# Side-chain changes in a minibinder against a Gluconobacter DUF3850 protein

The target surface covered here comprised a short helix and a stretch made up mostly of loop, both on a DUF3850 domain-containing protein from Gluconobacter. The helix offered proline, isoleucine and tyrosine side chains beside a glutamate, while the loop mixed aliphatic residues with small polar and acidic ones. All structures and binding effects below were computed, and however plausible, none was measured.

Target sequence: MRRIHELKTAPIYYESVVLRQKTAEVRLDDRGYQVGDLVELYPWTEALGRIGTNSIVREITFILHADEGPWLSPGHVMLCFGDPA

Starting binder, 92 residues: MKDKKGLKVFIYVMEEKGELVHYIVAYDKNGKEVFAEAGSLSDESIKKSLEKLKKFLSENYGVKDAEEAKEFLRKRVFGNSEESEKIIEKIQ

The starting design, which served as the first lead, could not be placed on the target with confidence.

## The binder's strands and the loop at position 33

In trial 1, F10I+E16D+E33W made predicted binding weaker than that of the starting design. On the first strand, an aromatic ring became a branched aliphatic group and an acid was shortened, while the loop exchanged an acid for a bulky indole. Neither design had a reliable pose, so no contact could explain the loss.

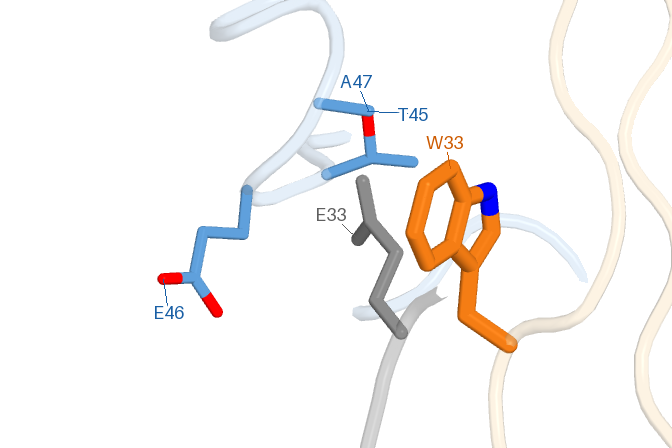
Binder substitution E33W, with the old side chain in gray, the new one in orange, and target T45, E46 and A47 in blue. These views use one predicted model apiece and draw its polar contacts as dashes; the text follows the consensus of the predictions, so the two can differ.

Trial 2, E16L+E33Q, was also expected to reduce affinity. It removed negative charges from the first strand and the loop, leaving a hydrocarbon side chain and a neutral amide. The binder's placement remained uncertain.

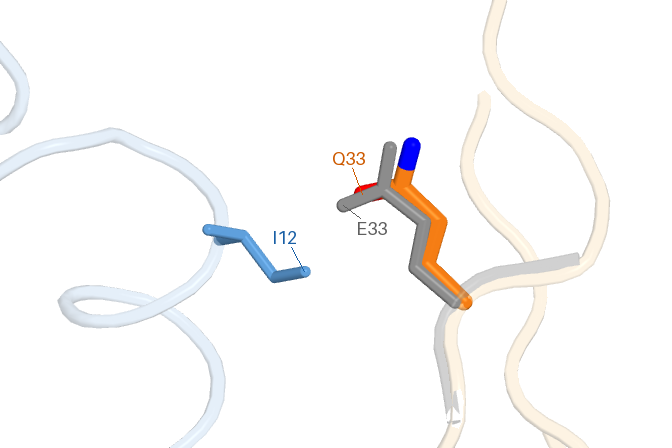
E33Q near target I12, with the old binder superimposed on the new pose.

With Y12R+Y23M+A36Q in trial 3, the modelled interface deteriorated. Tyrosines on the first and second strands gave way to flexible side chains, and a small alanine on the third became a longer amide. No trustworthy contacts emerged to distinguish their effects.

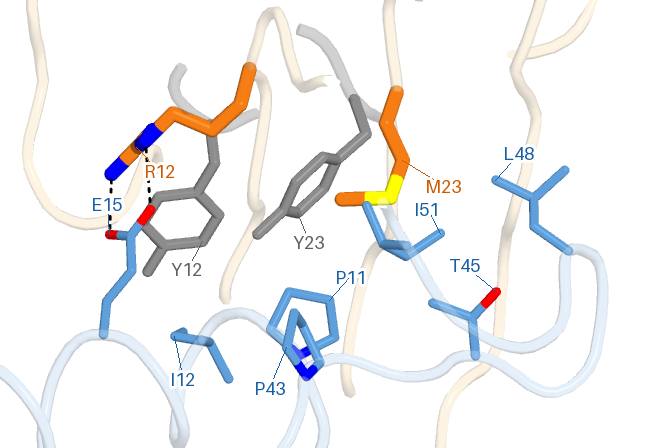
Y23M and Y12R with target P11, I12, E15, P43, T45, L48 and I51.

Trial 4 introduced E16Q+E33S+A36V, and predicted binding was reduced. The same acids as in trial 2 were neutralized, this time alongside a valine on the third strand. Valine generally suits strands, but the variant still lacked a defined position on the target.

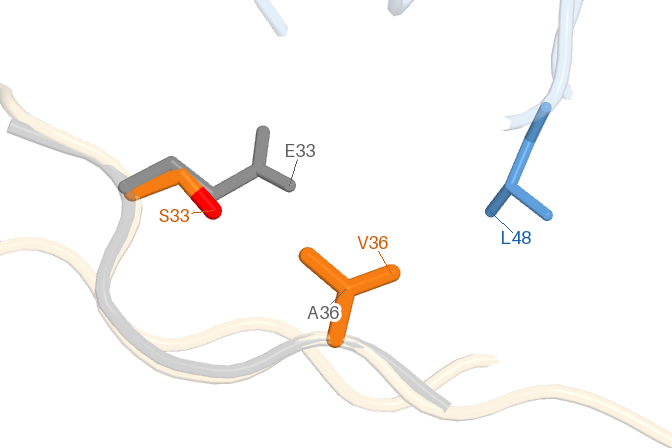
E33S and A36V near target L48, with the old binder superimposed on the new pose.

E16N+V25S, in trial 5, gave weaker predicted binding. An acid became a shorter amide, and a hydrophobic residue on the second strand became a small polar one. Without a dependable pose, the cause stayed open.

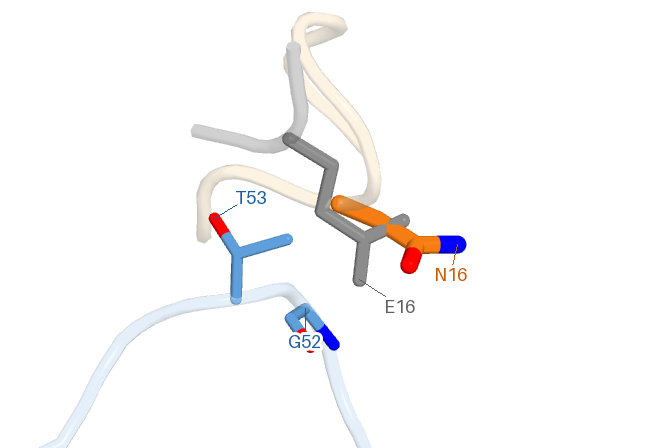
E16N near target G52 and T53, with the old binder superimposed on the new pose.

Trial 6 combined E15D+K17R+E33Y and was expected to lower affinity. The first two substitutions preserved charge while altering side-chain shape, and the third put an aromatic ring in the loop. The way the chains met was again unresolved.

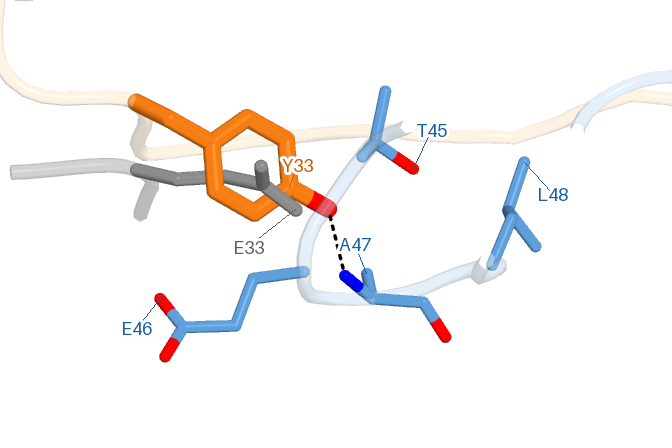
E33Y with target T45, E46, A47 and L48.

In trial 7, E16G+A36S+A38R caused the modelled interface to deteriorate. Glycine can loosen a strand, and the other substitutions made the third strand more polar, but there were no reliable contacts to support either explanation. The starting design remained the current lead.

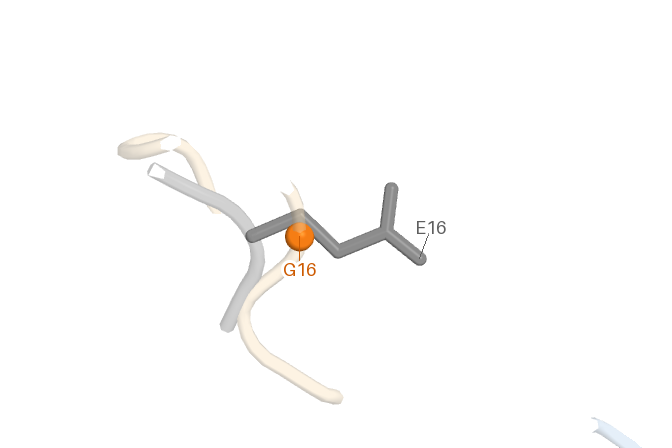
E16G, with the old binder superimposed on the new pose and no target residue close enough to draw.

## The first strand and the target helix

Trial 8, F10Y+Y12K+E15H, made predicted binding much stronger, and the variant became the current lead. The binder now adopted a credible pose, with its Y10 resting against target I12 and its K12 just grazing target I12 and E15. An aromatic face suits an isoleucine, and lysine complements a glutamate in charge, although no salt bridge was seen. Binder H15 made no persistent contact, but losing an acid there may have eased repulsion from the target's acidic groups. The substitutions arrived together, so none could be credited alone.

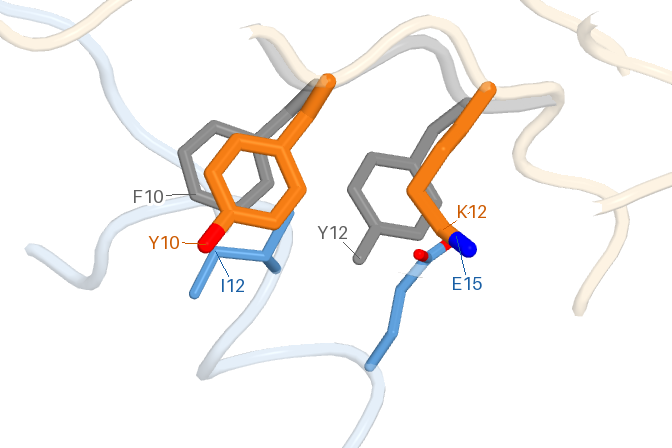
Y12K and F10Y with target I12 and E15.

In trial 9, K12Y+G79F greatly reduced predicted binding relative to the new lead. The lysine that had brushed target I12 and E15 reverted to tyrosine, and a loop glycine with no lasting target contact gained a large ring. The pose was no longer dependable, and either change could have been responsible.

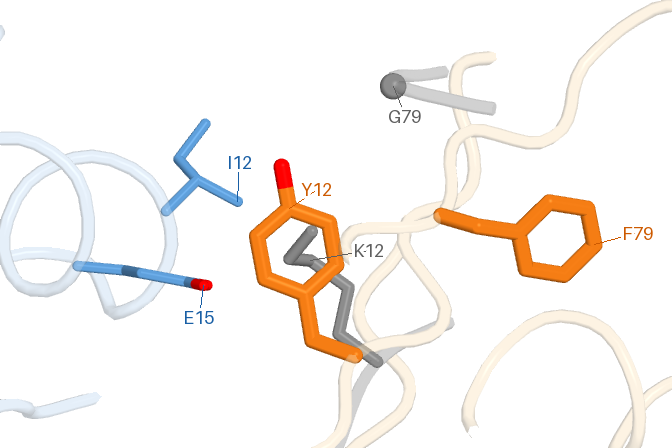
K12Y and G79F with target I12 and E15.

Trial 10 paired K12Y+G31K, and the modelled interface deteriorated sharply. A positive charge left the first strand and another appeared in a loop, where G31 had not steadily engaged the target. The binder lost its defined placement, leaving no new contacts to interpret.

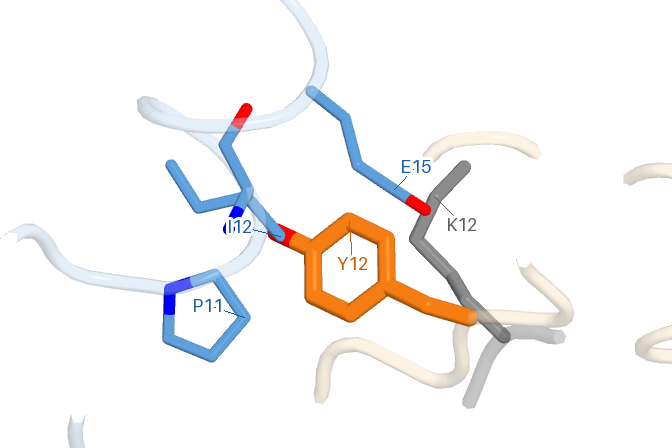
K12Y near target P11, I12 and E15, with the variant superimposed on the earlier design's pose.

K12Y+F78Y, in trial 11, was likewise expected to reduce affinity greatly. The second substitution merely added a hydroxyl to a loop residue without a stable target contact, yet the pose again became uncertain. The shared K12Y was therefore the likeliest source of these losses on this lead.

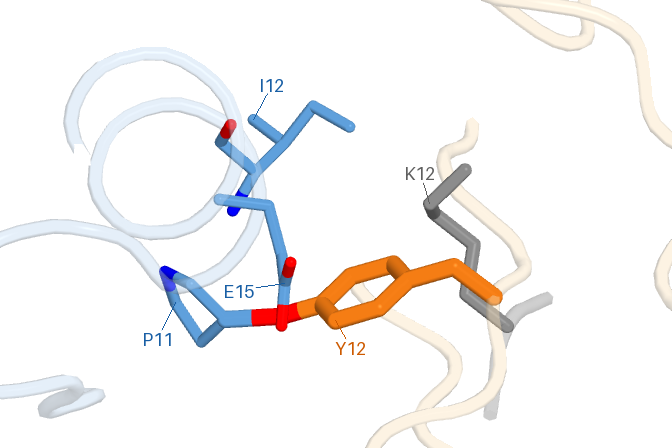
K12Y with target P11, I12 and E15.

## The binder's loops and third strand

Trial 12 tested G31K+F78Y and left predicted binding essentially unchanged. Neither loop position held a consistent target contact before or after, although binder E16 gained packing against target Y14. The current lead was kept. That this pair was tolerated strengthened the suspicion that K12Y had driven the losses in trials 10 and 11.

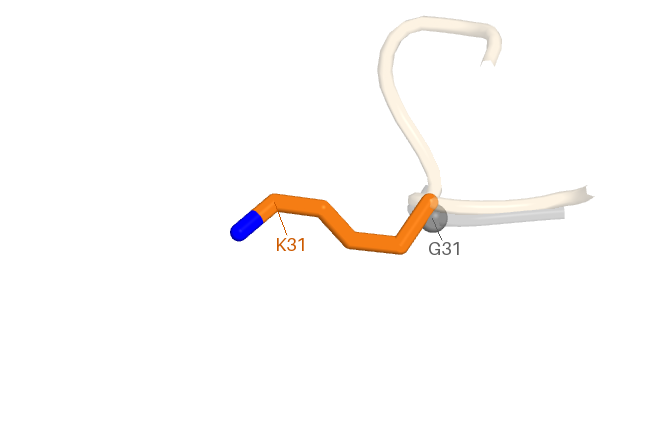
G31K, with no target residue close enough to draw.

With K12Y+A38K in trial 13, predicted binding was far weaker. Binder A38 had sat against target I51, a hydrophobic neighbor better matched to a methyl group than to a long, charged side chain. The variant had no reliable pose, and any cost of that mismatch could not be separated from the cost of K12Y.

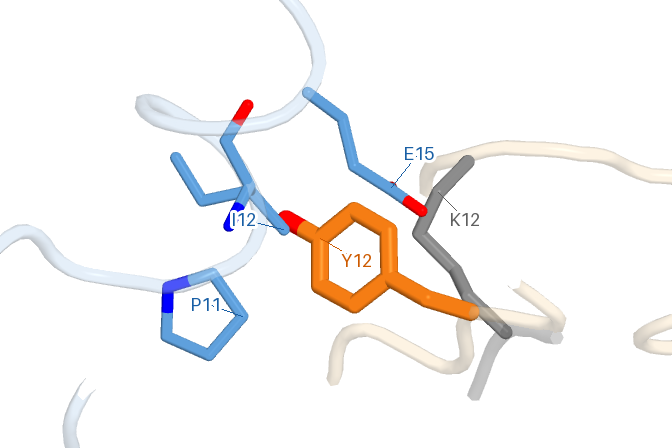
K12Y near target P11, I12 and E15, with the variant superimposed on the earlier design's pose.

## Across the target helix and loop

In trial 14, Y10F+K47N improved predicted binding, and both substitutions were carried into the current lead. Binder F10 lay against target I12 just as Y10 had, suggesting that the ring sufficed without the hydroxyl. Position 47, in the binder's first helix, had no sustained target contact as either residue. Elsewhere, binder M14 gained packing with target E15, binder E16 with target Y14, and binder E19 formed a hydrogen bond to target N54. The benefit may have come from these indirect adjustments, which could not be assigned to either substitution.

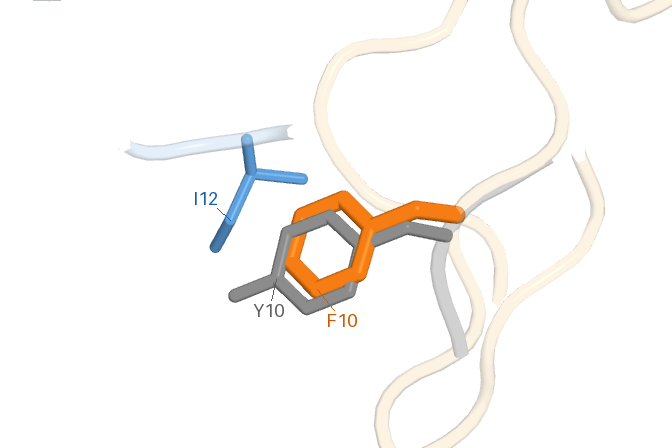
Y10F beside target I12.

Trial 15 repeated K12Y+A38K on this lead, and predicted binding was again greatly reduced. Binder K12 had been in contact with target I12, and binder A38 with target I51. With both replaced, the binder could not be confidently positioned, and the pair was discarded.

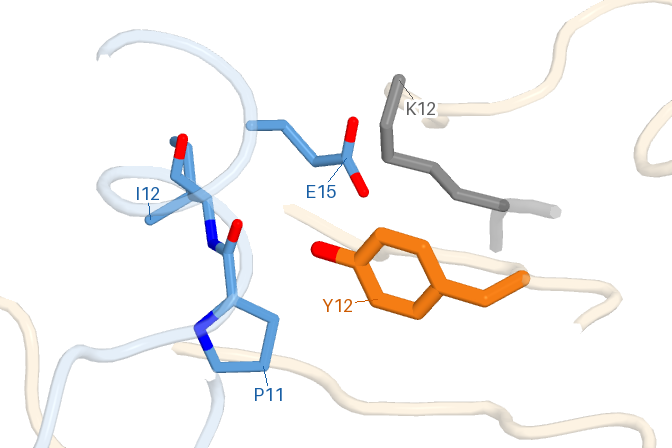
K12Y with target P11, I12 and E15.

Trial 16, K12Y+G31K, was expected to enhance affinity and became the current lead. The pose shifted. Where K12 had met target I12, binder Y12 now lay against target P11 and I51 and made a hydrogen bond to target E15. Tyrosine suited this site because its ring could span nonpolar residues from both helix and loop while its hydroxyl reached the carboxylate. Binder K31 met target I12 and Y13, plausibly through the hydrocarbon portion of its side chain, where glycine had made no lasting contact.

The shift also brought binder K8 against target I12 and extended binder F10 onto target P11 and E15. In exchange, binder M14 left target E15 and P43, and binder E16 lost a hydrogen bond to target Y14.

The same pair had greatly weakened predicted binding in trial 10, and the only difference in background was Y10F+K47N. One or both of those substitutions apparently allowed the new arrangement, though the contacts did not reveal how. Tyrosine at position 12 was thus sensitive to the rest of the sequence, as its poor showing with A38K in trial 15 also indicated.

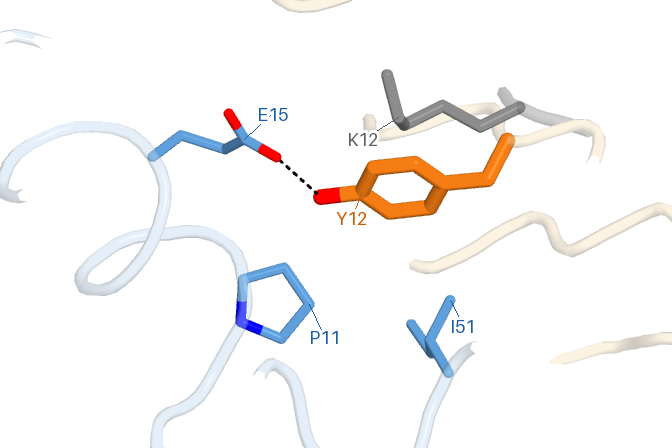
K12Y with target P11, E15 and I51, with the old binder superimposed on the new pose.

In trial 17, M14Y+A36F+E37W made the modelled interface deteriorate severely. Binder M14 had rested on target I51 and G52, and binder A36 on target L48, which binder E37 only skimmed. All three became large aromatics, and no convincing pose survived. Crowding against the target loop was a reasonable inference, but no single substitution was isolated.

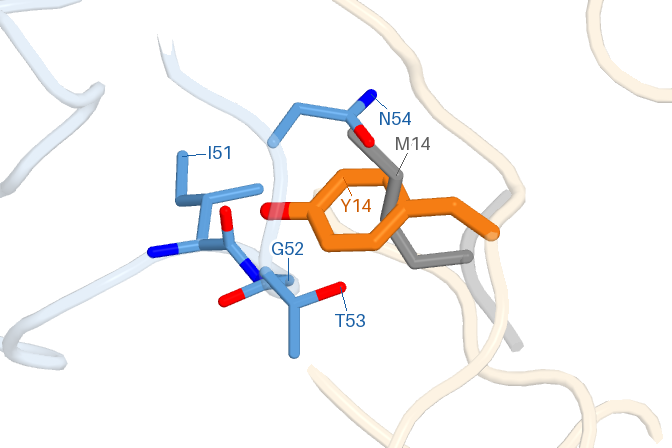
M14Y near target I51, G52, T53 and N54, with the variant superimposed on the earlier design's pose.

## The whole interface

The best design overall came from trial 16: MKDKKGLKVFIYVMHEKGELVHYIVAYDKNKKEVFAEAGSLSDESINKSLEKLKKFLSENYGVKDAEEAKEFLRKRVFGNSEESEKIIEKIQ

Its predicted binding was far stronger than that of the starting design, and its interface was modelled with confidence. Positions 10 and 12 had returned to their original residues, leaving a net change of only E15H+G31K+K47N. Of these, only K31 belonged to the final interface. Most of the contacting side chains had been present from the start, and they apparently needed a suitable background to settle onto the target.

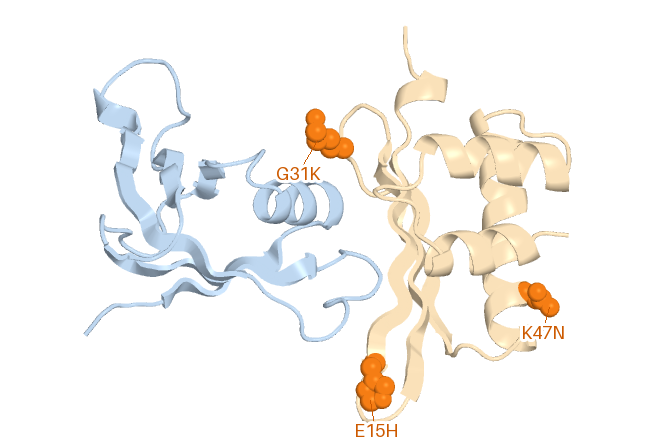
The final complex, with the target in pale blue, the binder in pale orange, and side chains that differ from the start as orange spheres.

Against the target helix, the predictions favored a broad aromatic and aliphatic cover for P11 and I12. Binder F10 and Y27 supplied rings, with the long side chains of K8 and K31 alongside, while binder F78 covered target E15 and L19. At binder position 12, tyrosine linked target P11 and I51 and gave target E15 a hydrogen-bond partner. It was favored only in the design that also carried F10, H15, K31 and N47, whereas lysine there supported a pose in several backgrounds.

Against the target loop, the favored design used M14 and Y23 on target I51, V25 on target T45, and the small A36 and A38 on target L48. Binder E16 formed a hydrogen bond to the backbone of target G52, and binder E33 to the backbone of target E46 and A47. Every variant that replaced either glutamate had weaker predicted binding, although all carried other changes and none had a reliable pose.

The predictions therefore favored keeping those glutamates, a flexible nonpolar side chain at binder position 14, and small nonpolar ones at 36 and 38. They argued against adding aromatic bulk at 14, 36 and 37 together and, less cleanly, against lysine at 38, which was only tested with K12Y.